# Reshaping a minibinder against a DUF3850 protein

The surface this binder covers has two parts: a short helix with the loop leading into it, and a nearby stretch of strand and turn. Both mix exposed nonpolar side chains with polar groups. They belong to a DUF3850 domain-containing protein from Acetobacteraceae, and the binder is a helical miniprotein of 94 residues.

Target: MRATHELKVSPVYYGSLVDRTKTAEVRLNDRCYQVGDICVLRPYNKSLGFLSEGIVREITHILYHQEFEGLAPNYVMLSFGAAP

Starting binder: EEYEEEDEEEEEELEEEEDEEYKNPLEAILDYIMKKIKKLKNPAFKKVMKKIVVKVAIKSAGKSEEEKLKLFKILKKIAKEYKKEDKEIQKLLQ

A model of the two together, with the target as the first chain:
């Protein structure tokens, strides 16, 4: 069963997520991410809240901090592909 | 011929303590713009400005930091124009 995660993304980088030149996010693994999960990436700012409905992506790979010392403890790198 | 606007002094700095950890000039200019948009009293203007922010964010994709900064400065000018119009509308509603 795939889960759906709503993720806040900075407007600075939102365009690159939209056009897929940015295909990954590094985040604290506070949500038990799994390959196959769906992420709704919404541009967000603390003053105005969510700015749009965002875009939908599927997690296709997860790099865990145990696999790569460049990640801080409990951080993961989420790789995205097209949503189904 | 414009006033400087730092007259709006509240203890906003206390709420902005986390800006101290900030270092990215793109985030700084966007945060400034977003605060100005939040203060618009006309809800239609605020809604339009949110859409313009998203369009500028999308248009900035793939651009260098300098080019993104130029786009965000244009966004800042647009917000200023909406602020001027917002003030004129508030005068009419008095």
């Amino acid at each position: 069963m795939r889960a759906t995660h709503e993720l806040k993304v900075s407007p600075v980088y939102y365009g690159s997520l939209v056009d897929r030149t940015k295909t990954a996010e590094v985040r604290l693994n506070d949500r038990c991410y799994q390959v196959g999960d769906i992420c709704v990436l919404r541009p967000y700012n603390k003053s105005l809240g969510f700015l749009s409905e965002g875009i939908v992506r599927e997690i296709t790979h997860i790099l865990y901090h145990q696999e790569f010392e460049g990640l801080a403890p409990n951080y993961v790198m989420l790789s995205f592909g097209a949503a189904p | 011929e414009e006033y400087e606007e730092e007259d709006e002094e509240e203890e906003e700095e206390l709420e902005e303590e986390e800006d101290e950890e900030y270092k990215n000039p793109l985030e700084a200019i966007l945060d400034y713009i977003m605060k100005k948009i939040k203060k618009l009293k006309n809800p239609a203007f605020k809604k339009v400005m949110k859409k313009i922010v998203v369009k500028v964010a999308i248009k900035s994709a793939g651009k260098s930091e300098e080019e993104k900064l130029k786009l965000f400065k244009i966004l800042k000018k647009i917000a200023k124009e909406y602020k001027k119009e917002d003030k004129e509308i508030q005068k009419l509603l008095q």

All structures and binding changes here are computational predictions, unconfirmed by measurement. Each variant is built on, and compared with, the best design so far, called the template. Substitutions are always in the binder.

## E16D + M34L + A61N

The E16D + M34L + A61N variant is predicted to bind far less tightly than the template. It has no reliable pose, so its contacts are unknown. In the template, Met34 on helix 2 lies against the target's Asn45 and Leu48, loop residue Ala61 rests on the target's Gly15, and Glu16 makes no lasting contact. Asparagine may crowd the close fit at Gly15, but the effects cannot be separated.

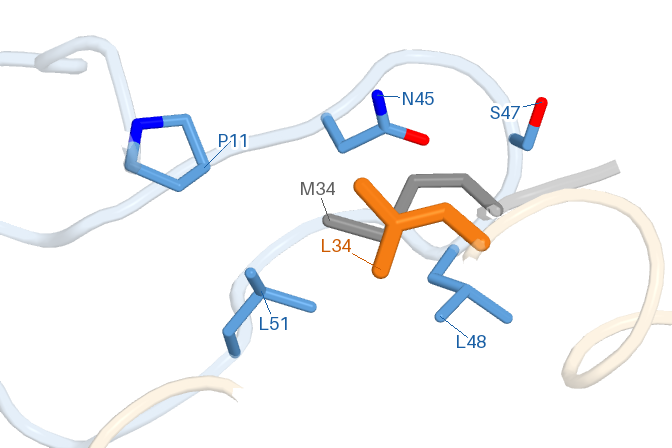
M34L near the target's Asn45 and Leu48, with the old side chain gray, the new one orange and target residues blue. Throughout, dashed lines are the polar contacts of just the one model drawn; the text follows the consensus of the predictions, so the two can differ.

## E16L + K35M + A61M

Here's the deal with E16L + K35M + A61M: predicted binding is much worse, with no trustworthy pose. Glu16 is off the interface and Lys35 only grazes the target's Ser47. That makes Met61 the likeliest cause, since it puts a long side chain where alanine sits against the target's helix.

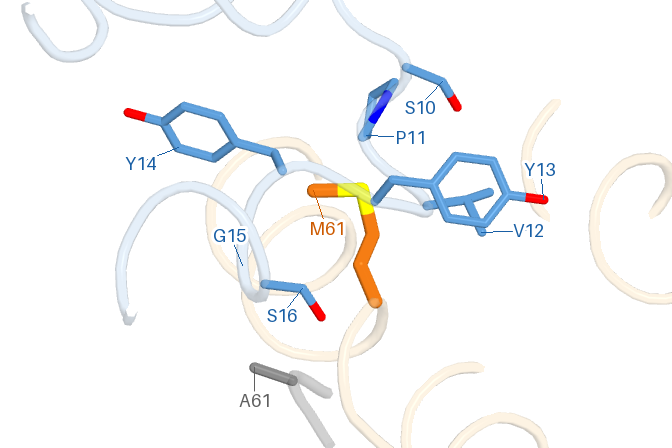
A61M, laid onto the template's pose, near the target's Tyr14, Gly15 and Ser16.

## E27L + D31L + A57I

With E27L + D31L + A57I, the binder is expected to bind far less avidly, and no dependable pose emerges. Leucine side chains cannot make the hydrogen bonds that Glu27 and Asp31 form with the target's Ser10 and Asn45. Isoleucine also adds bulk where Ala57, on helix 3, meets the target's Pro11. Either effect could matter.

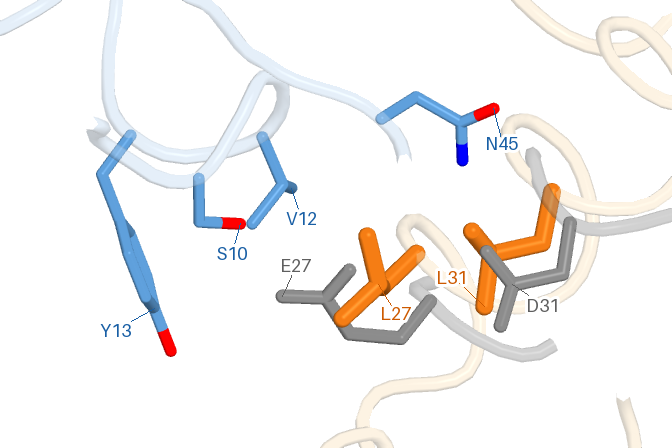
E27L and D31L beside the target's Ser10, Val12 and Asn45.

## L26Q + E27D

Following L26Q + E27D, predicted binding is reduced. Both positions still touch the target's Val12, and Asp27 keeps the hydrogen bond to Ser10, but the binder's Phe72 loses Val12. Polar glutamine is probably a poorer neighbour for valine than leucine is, though the shorter acid may contribute.

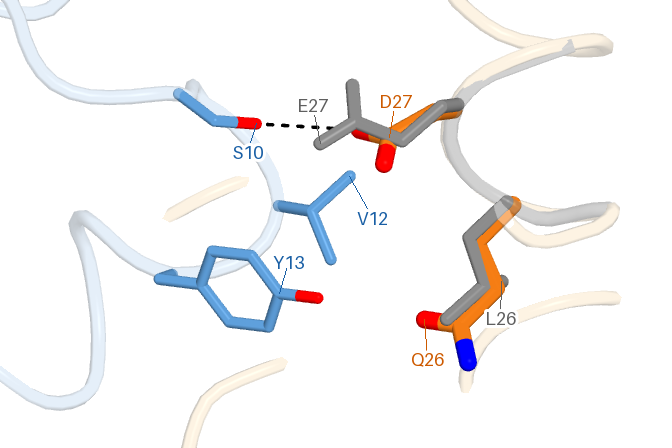
E27D and L26Q around the target's Ser10, Val12 and Tyr13.

## K35L + I58L

The K35L + I58L complex is modelled as about as tight as the template's. Leu35 skims the target's Ser47 just as lysine does. Leu58 keeps isoleucine's contact with the target's Tyr14 and also reaches Val18, with no evident net benefit. The starting design remains the template.

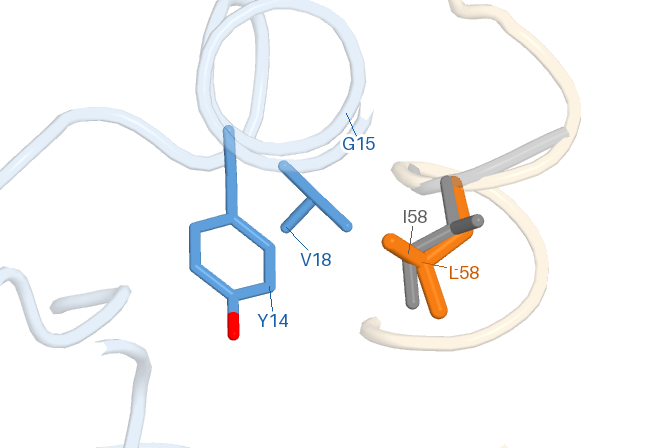
I58L beside the target's Tyr14, Gly15 and Val18.

## M34Q + I58R

For M34Q + I58R, predicted binding is much worse. No credible pose is found. Glutamine brings a polar amide to where Met34 meets the target's Leu48, and arginine brings a charge to where Ile58 meets its Tyr14. Either could be costly to bury.

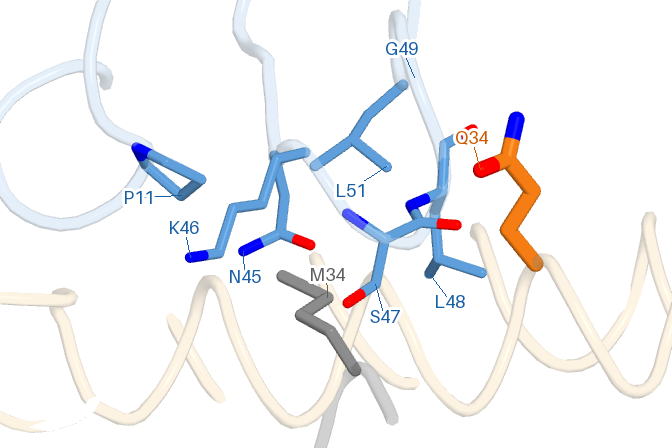
M34Q, laid onto the template's pose, near the target's Asn45, Leu48 and Leu51.

## E16D + S60E

With E16D + S60E, the binder is expected to bind far less avidly. Position 16 stays off the interface, while Glu60 loses serine's faint contact with the target's Val12. The binder's Ala57 leaves Pro11, although Met34 gains Leu51 and Ala61 gains Asp19. A larger, charged residue may unsettle the end of helix 3, but these contacts hardly explain so large a drop.

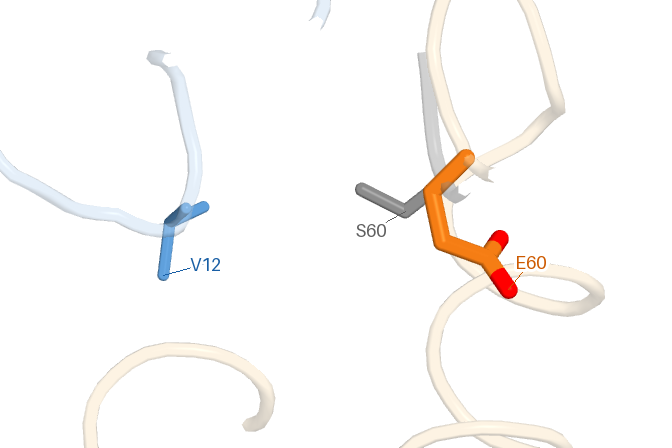
S60E near the target's Val12.

## L26Y + L30F + K38N

Following L26Y + L30F + K38N, computed binding falls sharply. Tyr26 only brushes the target's Val12, which the binder's Phe72 loses altogether. Phe30 keeps leucine's contacts with Pro11 and Val12, and Asn38 adds the target's Leu48 to Ser47. New contacts elsewhere with Tyr14, Leu48 and Leu51 do not compensate, perhaps because aromatic rings fit poorly around Val12.

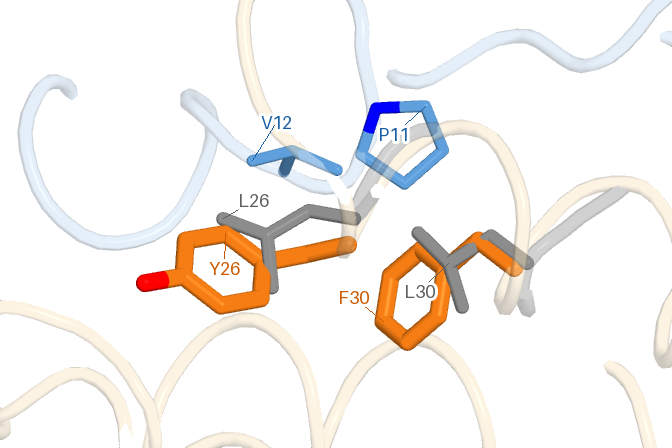
L30F and L26Y against the target's Pro11 and Val12.

## E27L + L30F + K68Q

The E27L + L30F + K68Q complex is predicted to be far weaker than the template's. Leu27 touches the target's Val12 and Tyr13 but cannot hydrogen-bond to Ser10. Phe30 holds Pro11 and Val12, while Gln68 loses lysine's slight contact with Val12. The binder's Leu26 also leaves Val12, and Asp31 releases Asn45. Trading polar contacts for nonpolar bulk seems to suit this patch badly.

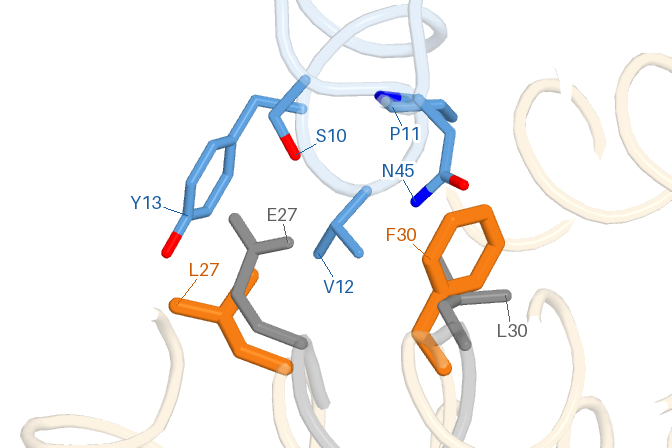
E27L and L30F near the target's Ser10, Pro11, Val12 and Tyr13.

## M34Y + F72M

The verdict on M34Y + F72M is much worse predicted binding. Tyr34 keeps the target's Asn45 and Leu48 and reaches Pro11, but the binder's Leu30 loses Pro11 and Val12, and Asp31 loses Asn45. On helix 4, Met72 lacks phenylalanine's contact with Val12. The tyrosine may be displacing its neighbours while the methionine leaves a gap.

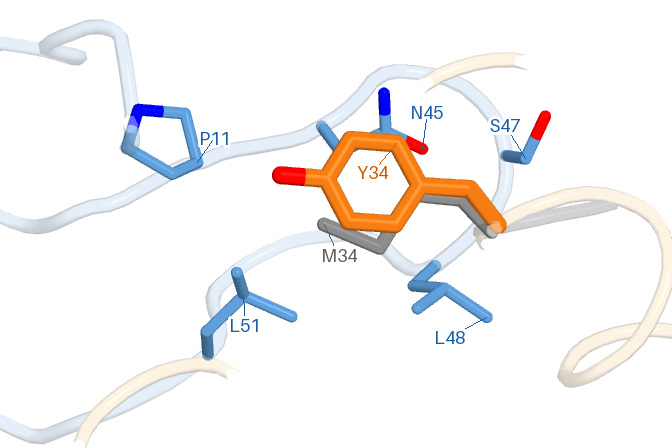
M34Y among the target's Pro11, Asn45 and Leu48.

## M34G + K50R + Y82Q

With M34G + K50R + Y82Q, the binder is expected to bind more avidly. Gly34 gives up methionine's packing and only skims the target's Asn45, Ser47 and Leu48. On helix 3, Lys50 hydrogen-bonds to the target's Leu48 backbone; Arg50 bonds to the backbone of both Leu48 and Phe50, and packs against Leu51 instead of Leu48. Position 82 is off the interface.

Arginine's broad guanidinium group suits neighbouring backbone carbonyls, and glycine may make room, though neither is tested alone. The gain comes despite Leu30 losing the target's Val12 and Asp31 losing Asn45. This variant becomes the template.

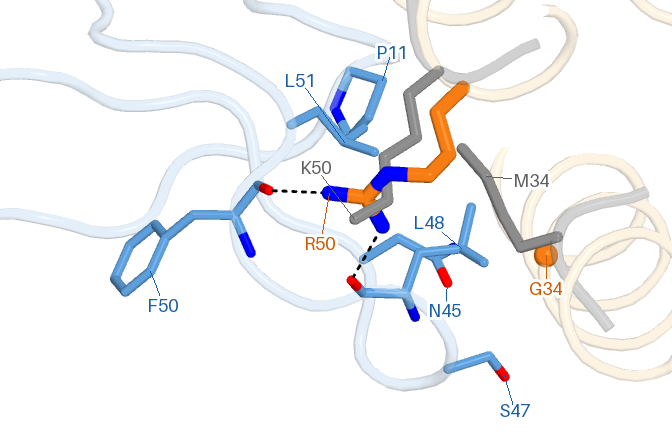
M34G and K50R beside the target's Asn45, Leu48, Phe50 and Leu51.

## L26Y + D31Y

Following L26Y + D31Y, modelled binding is greatly reduced. Tyr26 still meets the target's Val12, and Tyr31, like the aspartate it replaces, only grazes Ser47. Elsewhere, the binder's Val53 gains Leu51, but Lys38 leaves Ser47 and Arg50 loses its bond to Phe50. The rings may shift how helix 2 sits.

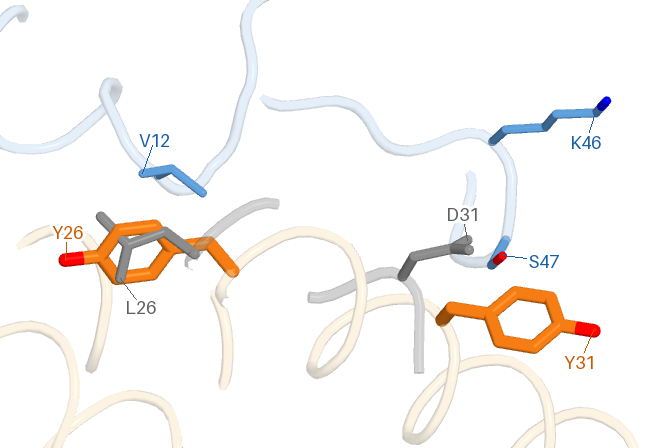
L26Y and D31Y with the target's Val12, Lys46 and Ser47.

## A57S + I78K

The A57S + I78K complex is predicted to be tighter than the template's. Ser57 keeps alanine's packing against the target's Pro11 and adds hydrogen bonds to the backbone of Pro11 and Gly15. The binder's Val53 gains Leu51, while Ile58 loses Tyr14. A hydroxyl that reaches backbone with little added bulk is the plausible cause, although position 78, away from the target, could act indirectly. Both substitutions carry forward into the new template.

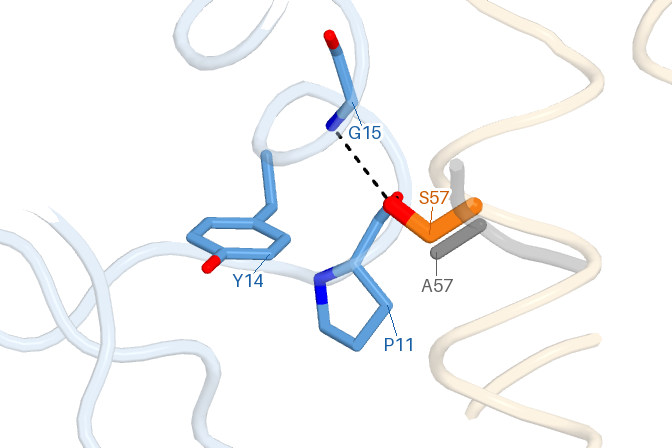
A57S against the target's Pro11, Tyr14 and Gly15.

## I29L + A61V + K80L

Here's how I29L + A61V + K80L fares: predicted binding is worse. Positions 29 and 80 make no lasting target contact. Val61 touches the target's Asp19 as well as Gly15, but the pose shifts. Backbone-mediated hydrogen bonds from the binder's Gly62 to Ser16 and Lys68 to Val12 disappear. As with asparagine and methionine, position 61 seems short of room.

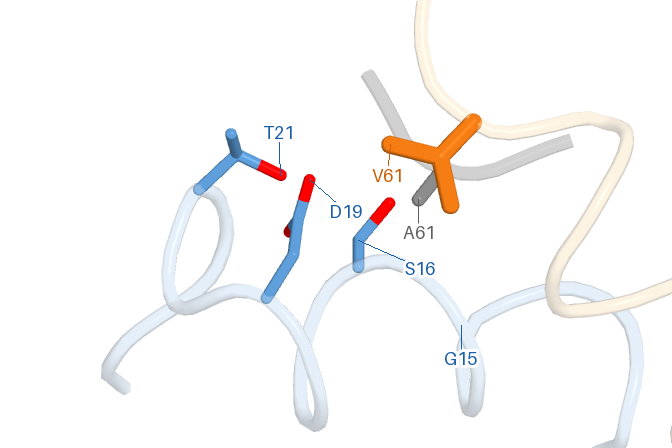
A61V near the target's Gly15, Ser16 and Asp19.

## E12M + I37V + K63M

With E12M + I37V + K63M, the binder is predicted to bind less avidly. Neither methionine engages the target, and Val37 on helix 2 keeps isoleucine's contact with its Leu48. Packing on Leu48 and Tyr14 grows elsewhere, but hydrogen bonds from the binder's Leu30 backbone to Asn45, Arg50 to Phe50 and Gly62 to Ser16 are lost. The smaller valine may seat the helix differently.

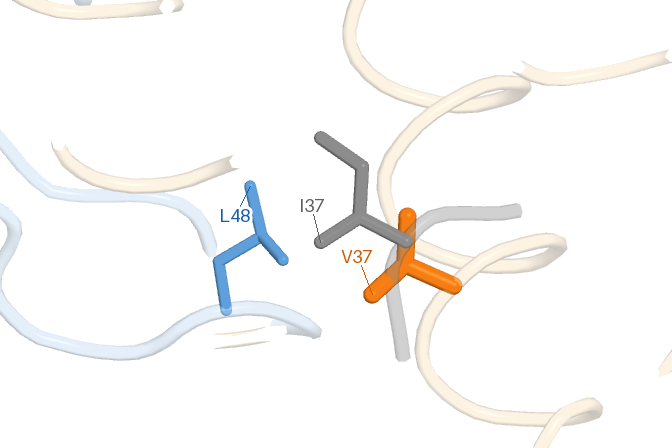
I37V against the target's Leu48.

## I37V + I58V

Following I37V + I58V, computed binding is weakened. Val37 still meets the target's Leu48, and position 58 remains a marginal contact near Gly15. The binder's Leu30, Gly62 and Lys68 lose their hydrogen bonds to Asn45, Ser16 and Val12. The recurring losses with Val37 suggest that isoleucine helps position the binder.

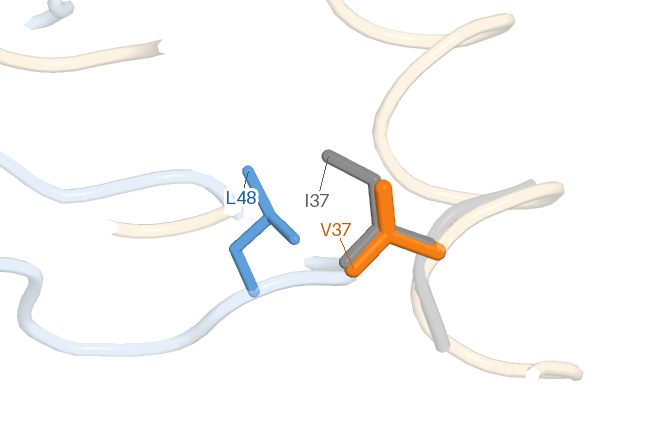
I37V beside the target's Leu48.

## I37L + S57A

The I37L + S57A complex is predicted to be far less tight than the template's. Leu37 keeps the target's Leu48 and Ala57 keeps Pro11, but alanine cannot make serine's hydrogen bonds. Those from the binder's Leu30, Arg50 and Gly62 to Asn45, Phe50 and Ser16 also go. This supports a role for the hydroxyl, though leucine's different branching may share responsibility.

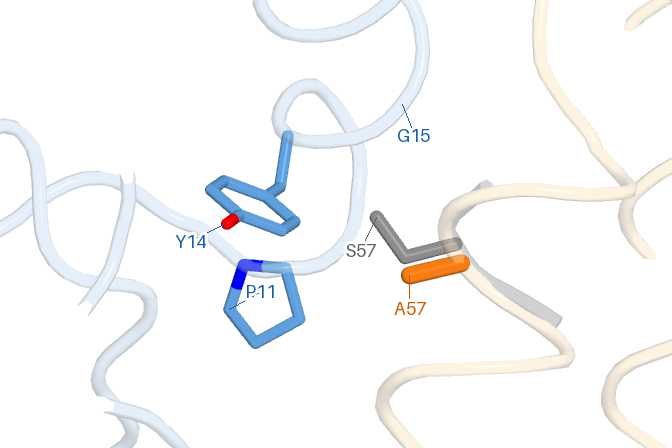
S57A near the target's Pro11, Tyr14 and Gly15.

## The resulting design

The best design overall carries M34G + K50R + A57S + I78K + Y82Q. It is predicted to bind better than the start, with a confidently modelled interface.

Final binder: EEYEEEDEEEEEELEEEEDEEYKNPLEAILDYIGKKIKKLKNPAFKKVMRKIVVKVSIKSAGKSEEEKLKLFKILKKKAKEQKKEDKEIQKLLQ

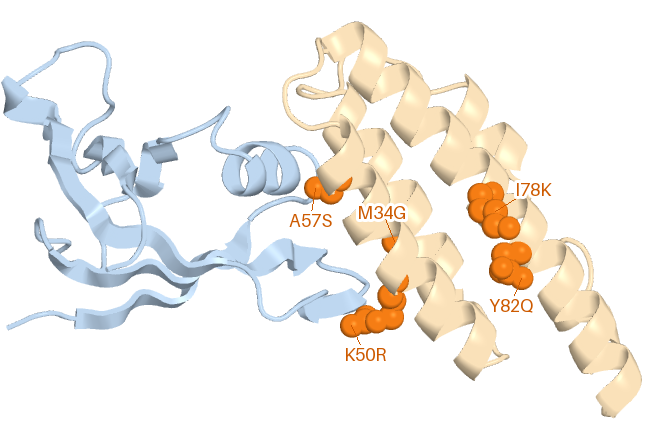
The final complex, with the target pale blue, the binder pale orange and side chains that differ from the start as orange spheres.

## What this target wants

The predictions favor close nonpolar packing combined with hydrogen bonds to the target's backbone. Because substitutions come in groups, individual preferences remain inferences.

Around the target's Pro11 and Val12, they favor Leu26, Leu30 and Phe72, with Glu27 bonding to Ser10 and Asn24 to Tyr13. Along the target's helix, small residues fit best: Ser57 bonds to backbone, and Ala61 rests on Gly15, with Gly62 and Lys68 adding hydrogen bonds nearby.

At the patch around the target's Leu48 and Leu51, the favored combination is Gly34, Ile37 and backbone-binding Arg50, with Val53 and Val54 covering Leu51.

The predictions argue against aromatics at binder positions 26, 30 and 34, leucine at 27, anything larger than alanine at 61, and valine or leucine at 37. Extra packing rarely seems to repay the loss of hydrogen bonds.